# Side-chain replacements in a minibinder against a bacterial STAS-like domain

A surface that mixes aromatic rings with exposed backbone and small polar side chains poses a problem of balance: a binder has to cover the nonpolar parts while compensating the polar groups for the water it displaces. The site considered here, on a bacterial STAS-like domain-containing protein, is such a surface, and its partner is a helical minibinder of 86 residues. All structures and binding outcomes are computational estimates, and none has been measured.

Target sequence: MITVHLVLPKDSSGIAGYQFGKGIYTEQVEPKYLNKSEELTIVFPDFIERVASSFVQGFFSILIEEIGYEEVKKRVNVKMKNNQLVTLFWDRLY

Starting binder sequence: HISKEERREMAKEIIEALEEAKKRYEERGNREKAIMAKFLIKDVVENPEDLARELLLDILSLFEPFLKSDDPRFKRGSEYLKELLQ

In silico complex, binder last:
């Protein structure tokens, strides 16, 4: 299992942006997640209270292309400030 | 300082420009930028009064190829985006 703690700007409690999300994945996740058959855990800083659809879609765009939407949902675990935020996060991936 | 009402009005014009950009990217076969525009529209619609800096920069990047086109919405939208980024 691979665990990545995202480093995000502290200036905002919410994050958005497709290219920004894609950039976070390519810079912080992709170099550590080489074996795509392993489980991946993404940990958001506790100061993040909202993640917009553009960010989620950009963040997963490369991984969806490589392993498909359903495999992303099976292999990726997300940890956020609380479980309600995790549920909302996954609602943005469709 | 831009009021919440002014932000909502600017957002409506930005959405119109995004819809046109999405259409043009679809016509050009640029699937990724059409998808990007789709989710940027959704984010602006959901929270028009509080647009993140990174979101605004994404939208600016999508309008850039069309600034010299015959459609004034891209230039107008880009001016609003720059104002919101200040």
């Amino acid at each position: 299992m691979i665990t990545v703690h995202l480093v995000l700007p502290k200036d905002s409690s919410g994050i958005a942006g497709y290219q920004f999300g894609k950039g976070i994945y390519t810079e912080q996740v992709e170099p550590k997640y080489l074996n795509k058959s392993e489980e991946l855990t993404i940990v958001f800083p506790d100061f993040i209270e909202r993640v917009a659809s553009s960010f989620v879609q950009g963040f997963f765009s490369i991984l969806i292309e490589e392993i498909g939407y359903e495999e992303v949902k099976k292999r990726v675990n997300v940890k956020m400030k609380n479980n309600q935020l995790v549920t909302l996060f996954w609602d943005r991936l469709y | 300082h831009i009021s919440k009402e002014e932000r909502r009005e600017m957002a409506k014009e930005i959405i119109e420009a995004l819809e046109e950009a999405k259409k043009r990217y679809e016509e050009r076969g640029n699937r990724e930028k059409a998808i990007m525009a789709k989710f940027l529209i959704k984010d602006v619609v959901e929270n028009p009064e509080d647009l993140a800096r990174e979101l605004l920069l994404d939208i600016l990047s999508l309008f850039e190829p069309f600034l010299k086109s015959d459609d004034p919405r891209f230039k107008r939208g880009s001016e609003y985006l720059k104002e919101l980024l200040q």

In the starting model, the binder's second and third helices meet two patches of the target, each where a loop leads into a helix. One runs from Ala16 to Lys22, and the other includes Ser53, Ser54 and Gln57, with Tyr94 nearby. Each variant makes one replacement in the best design so far and is compared with that design.

## Acidic side chains around target Tyr18

The first variant changes binder glutamate 32 to leucine. The glutamate, on the second helix, lies against target Tyr18 and forms a salt bridge with target Lys22. The result is a large predicted loss, and the starting design is kept. The variant cannot be placed reliably on the target, so its contacts are unknown. Leucine could in principle cover an aromatic ring, but it has no charge to pair with the lysine, which may explain the loss.

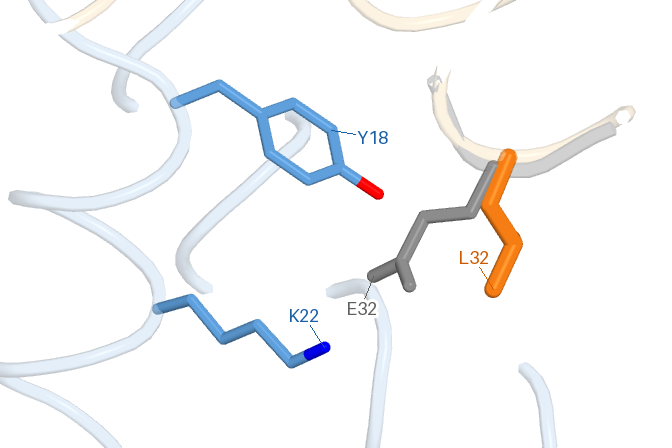
Glutamate 32 to leucine, overlaid on the earlier design's pose, with the old side chain in gray, the new one in orange, and target Tyr18 and Lys22 in blue. Here and below, any dashes link polar atoms that lie close in one sampled model; the text goes by what most predictions agree on, which may be fewer bonds.

On the binder's third helix, aspartate 58 rests against target Gly17 and Gln19 and hydrogen bonds to the backbone of Tyr18 and Gln19. Changing aspartate 58 to asparagine is strongly disfavored by the calculation, and no dependable complex emerges. Backbone NH groups at the start of a helix lack partners within that helix and suit a negative charge. The neutral amide, although similar in size, probably serves them less well.

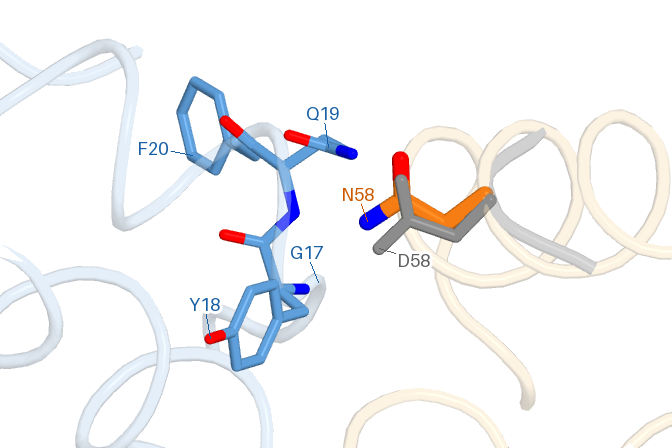
Aspartate 58 to asparagine, overlaid on the earlier design's pose beside target Gly17, Tyr18, Gln19 and Phe20.

## The middle of the binder's second helix

Binder leucine 40 makes only glancing contact with target Ser54. When the replacement is leucine 40 to phenylalanine, predicted binding is much weaker. The new ring lies against both Tyr18 and Ser54 of the target, so added contact does not by itself improve a design. One interpretation is that its bulk keeps neighboring binder residues from seating properly.

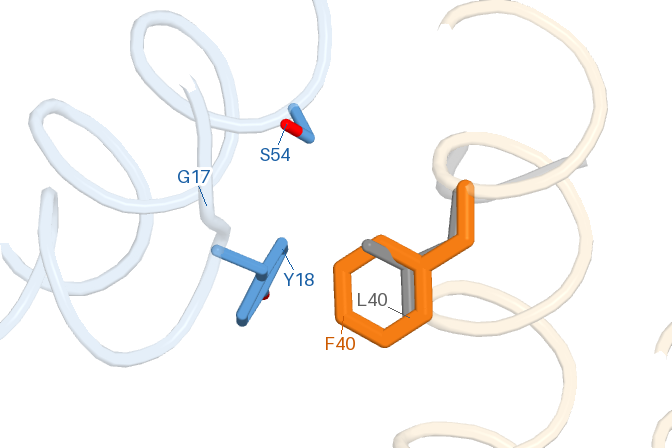
Leucine 40 to phenylalanine, with target Gly17, Tyr18 and Ser54.

The next variant changes binder lysine 42 to tryptophan, at a position that touches target Ser53 and Tyr94. It comes out far behind in the prediction. Tryptophan touches the same residues, so the contacts do not explain the result. The lost charge or the rigid bulk of the indole may be responsible.

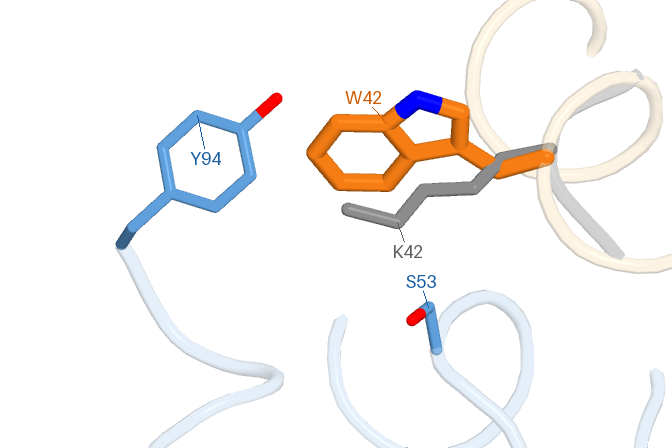
Lysine 42 to tryptophan, with target Ser53 and Tyr94.

Binder phenylalanine 39 sits against target Gln57 and Tyr94. Changing phenylalanine 39 to asparagine brings a large predicted loss and leaves the binder's placement uncertain. A short polar amide presumably cannot replace the broad nonpolar face that the ring offers to the tyrosine and glutamine.

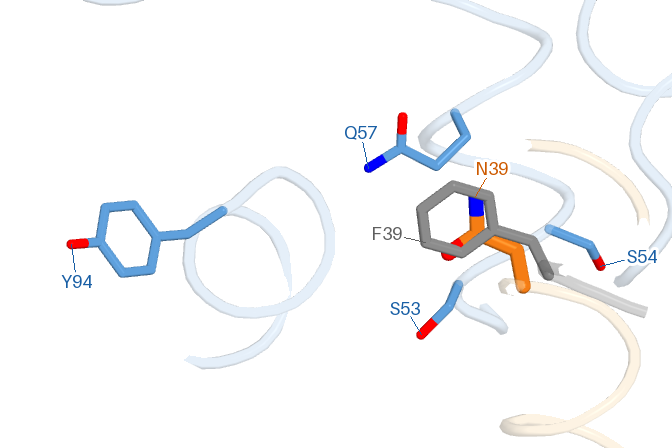
Phenylalanine 39 to asparagine, with target Ser53, Ser54, Gln57 and Tyr94.

## The surface from target Tyr18 to Lys22

Changing binder glutamate 32 to tyrosine puts an aromatic ring where the acid meets target Tyr18 and Lys22. The calculation strongly disfavors this variant and gives no trustworthy arrangement of the two chains. Tyrosine and leucine differ in shape but both remove the negative charge, which suggests that the salt bridge matters more here than extra nonpolar surface.

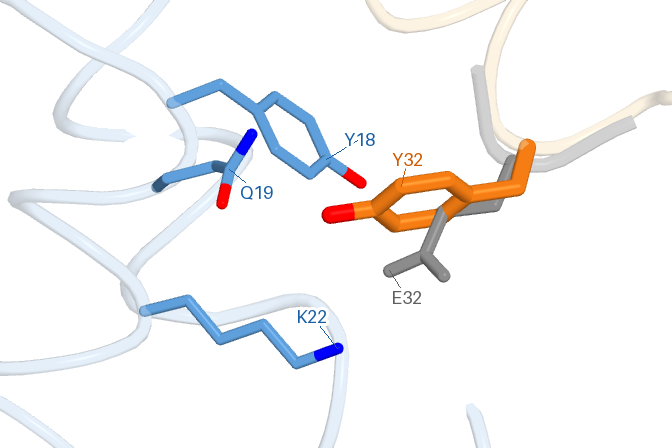
Glutamate 32 to tyrosine, with target Tyr18, Gln19 and Lys22.

One helical turn along the binder, methionine 36 covers target Tyr18 and Gln19. With methionine 36 to isoleucine, predicted binding is weaker, though by less than in the preceding variants. Isoleucine keeps the contact with Tyr18 but loses Gln19. Its shorter side chain, branched near the backbone, probably lacks the reach to span both.

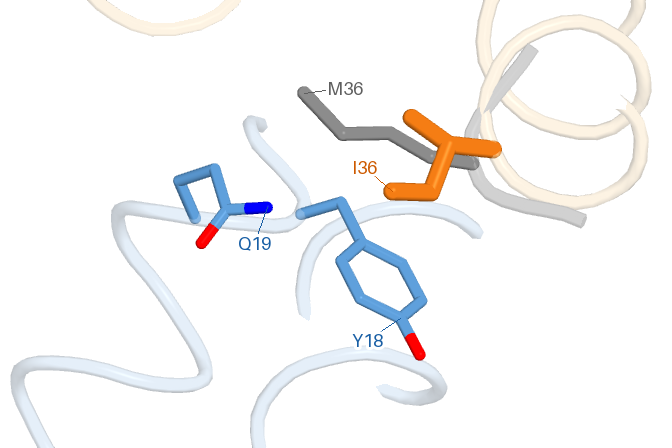
Methionine 36 to isoleucine, with target Tyr18 and Gln19.

## Backbone at the starts of the target helices

Binder aspartate 43 lies against target Ser53 and Ser54, hydrogen bonding to the backbone of both and to the Ser54 side chain. The variant carrying aspartate 43 to asparagine falls far behind in the prediction, with no well-defined binding position. These serines also begin a helix, so the likely explanation parallels that at position 58: a carboxylate accepts hydrogen bonds through both oxygens, whereas an amide trades one acceptor for a donor and loses the charge.

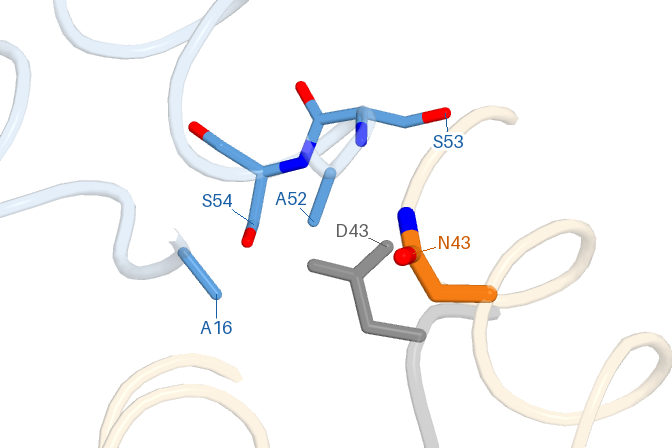
Aspartate 43 to asparagine, with target Ala16, Ala52, Ser53 and Ser54.

Changing binder aspartate 58 to histidine substitutes an imidazole for the acid that bonds to the backbone of target Tyr18 and Gln19. The predicted loss is large, and the model does not settle on a reliable complex. Histidine can accept a hydrogen bond, but a bulkier ring without negative charge seems a poor match for this helix end.

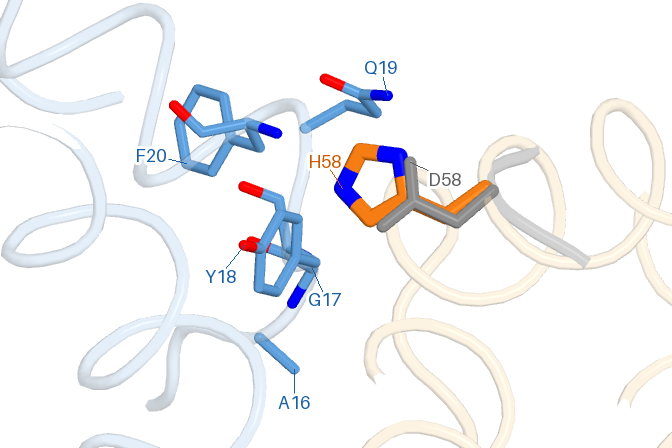
Aspartate 58 to histidine, overlaid on the earlier design's pose beside target Ala16 through Phe20.

The corresponding replacement opposite target Ser53 and Ser54 is binder aspartate 43 to histidine. Predicted binding is again much weaker, and the geometry is too uncertain to assign new contacts. As with asparagine, the likely cost is the loss of a compact, charged acceptor for the serine backbone. The starting design remains the best design so far.

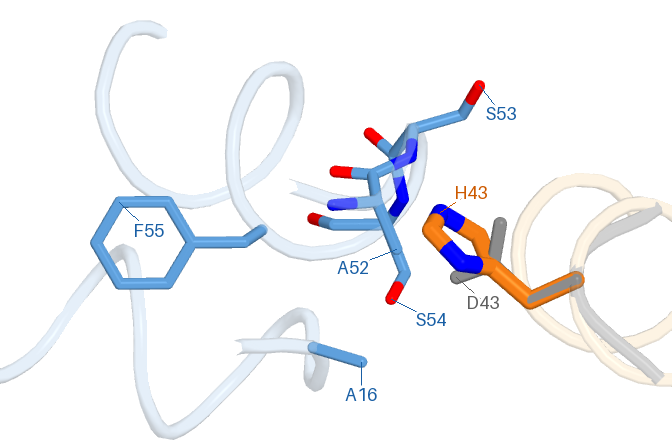
Aspartate 43 to histidine, overlaid on the earlier design's pose beside target Ala16, Ala52, Ser53, Ser54 and Phe55.

## The binder face between target Ser54 and Tyr18

Changing binder leucine 40 to threonine places a smaller, polar side chain where leucine grazes target Ser54. This gives a large predicted gain, and the variant becomes the best design so far. Threonine itself still only grazes Ser54, but elsewhere binder Glu32 gains a hydrogen bond to target Tyr18, and binder Phe39 comes to rest against target Ser53. Together with the phenylalanine result, this suggests that less bulk at position 40 lets the surrounding helix fit more closely. The effects of size and polarity are not separated.

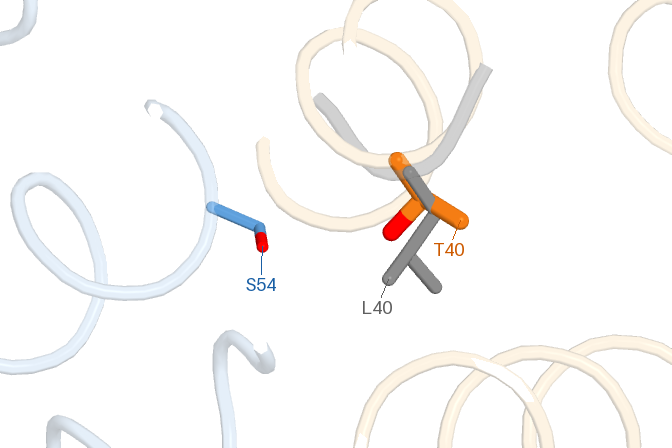
Leucine 40 to threonine, with target Ser54.

With Thr40 carried forward, the next replacement is binder methionine 36 to tyrosine, at the position spanning target Tyr18 and Gln19. It comes out far behind in the prediction and yields no credible docking arrangement. Since isoleucine is also disfavored, the position appears to suit a slender, flexible chain better than either a branched one or a rigid ring.

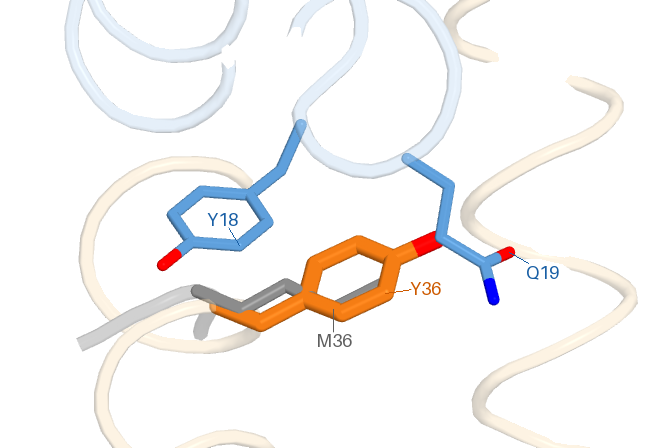
Methionine 36 to tyrosine, with target Tyr18 and Gln19.

## The binder aspartates opposite target Gln19 and Ser53

In the Thr40 design, binder aspartate 58 touches target Gly17, Tyr18 and Gln19 and retains its backbone hydrogen bonds. Changing aspartate 58 to threonine is heavily disfavored by the calculation, which leaves the binder's orientation unresolved. Threonine offers a hydroxyl, but a neutral group on a shorter side chain probably cannot cap the target helix as the carboxylate does.

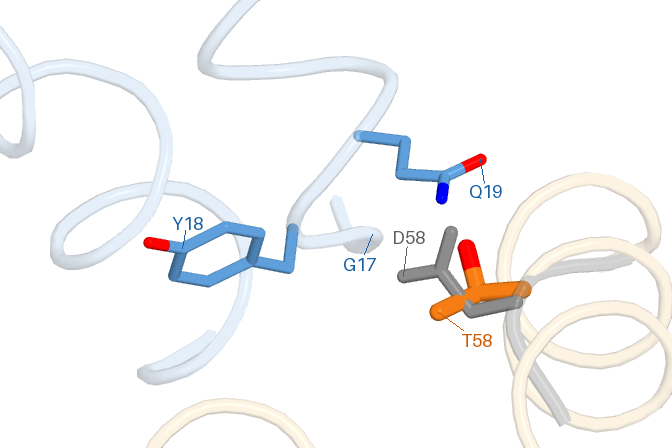
Aspartate 58 to threonine, overlaid on the earlier design's pose beside target Gly17, Tyr18 and Gln19.

The replacement of binder aspartate 58 to asparagine then recurs in the Thr40 design, altering the same partner of the target's Tyr18 and Gln19 backbone. A large predicted loss follows, again without a reliable complex. The improvement at position 40 evidently does not make the charge at position 58 dispensable.

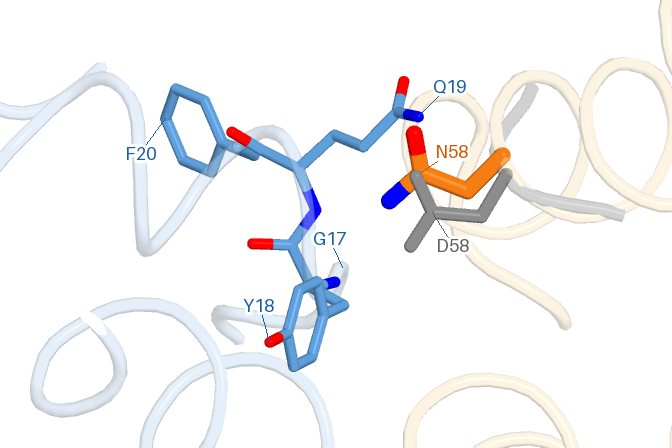
Aspartate 58 to asparagine, overlaid on the earlier design's pose with target Gly17 through Phe20.

Binder aspartate 43 to histidine is also repeated alongside Thr40, where the aspartate still bonds to the backbone of target Ser53 and Ser54 and to the Ser54 hydroxyl. Predicted binding is far weaker, and no placement of the binder can be trusted. The preference for a small acid here seems to hold with either leucine or threonine at position 40.

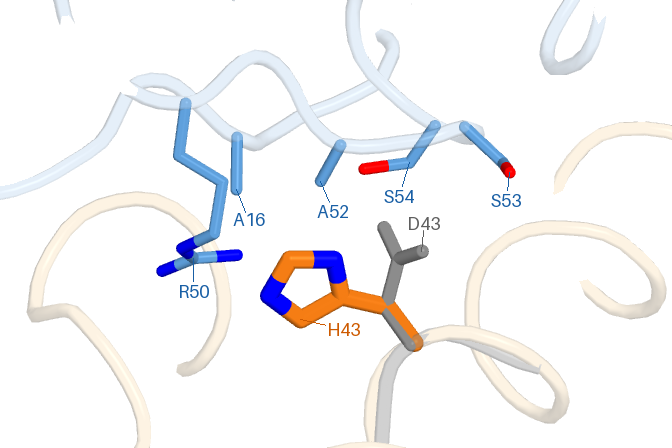
Aspartate 43 to histidine, overlaid on the earlier design's pose beside target Ala16, Arg50, Ala52, Ser53 and Ser54.

## The binder's fourth helix

Binder leucine 81 has no persistent contact with the target. Changing leucine 81 to alanine is favored by the calculation, by a clear margin though a smaller one than for Thr40, and the replacement is kept. Alanine makes no lasting target contact either, but binder Lys42 now hydrogen bonds to target Ser53 and lies against it. The effect is presumably indirect, perhaps through a shift in how the binder's helices fit together, although the contacts do not establish a mechanism.

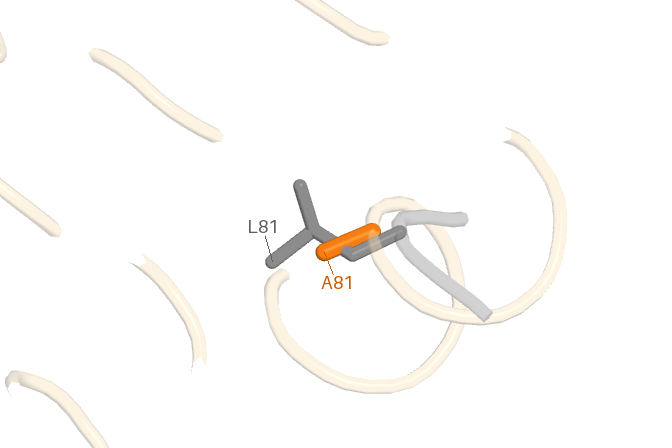
Leucine 81 to alanine, with no target residue close enough to be drawn.

## The interface as a whole

The best design overall combines leucine 40 to threonine with leucine 81 to alanine. It comes out far ahead of the starting design in the prediction, and its interface is modelled with confidence.

Final binder sequence: HISKEERREMAKEIIEALEEAKKRYEERGNREKAIMAKFTIKDVVENPEDLARELLLDILSLFEPFLKSDDPRFKRGSEYAKELLQ

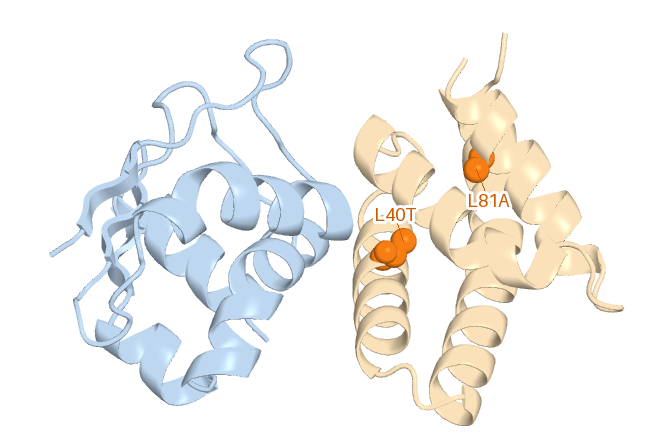
The whole final complex, with the target in pale blue, the binder in pale orange, and the side chains of binder Thr40 and Ala81 as orange spheres.

The predictions favor a binder that presents a small carboxylate to the start of each contacted target helix: Asp58 to the backbone of Tyr18 and Gln19, and Asp43 to that of Ser53 and Ser54. Every alternative tried at these positions is strongly disfavored, even the closely similar asparagine.

Around these anchors, the calculation prefers an acid at binder position 32 for target Lys22 and Tyr18, and a flexible methionine at 36 across target Tyr18 and Gln19. It also prefers an aromatic ring at 39 against target Ser53, Ser54, Gln57 and Tyr94, and lysine over tryptophan at 42 beside target Ser53. Binder Glu54 touches target Phe20, but no variant tests its contribution.

Smaller side chains are favored at binder positions 40 and 81, where threonine and alanine appear to help other residues engage the target. On this computed evidence, the changes to avoid are neutralizing the acids at 32, 43 or 58, exchanging the ring at 39 for a small polar group, branching the side chain at 36, and introducing bulky aromatics at 36, 40 or 42.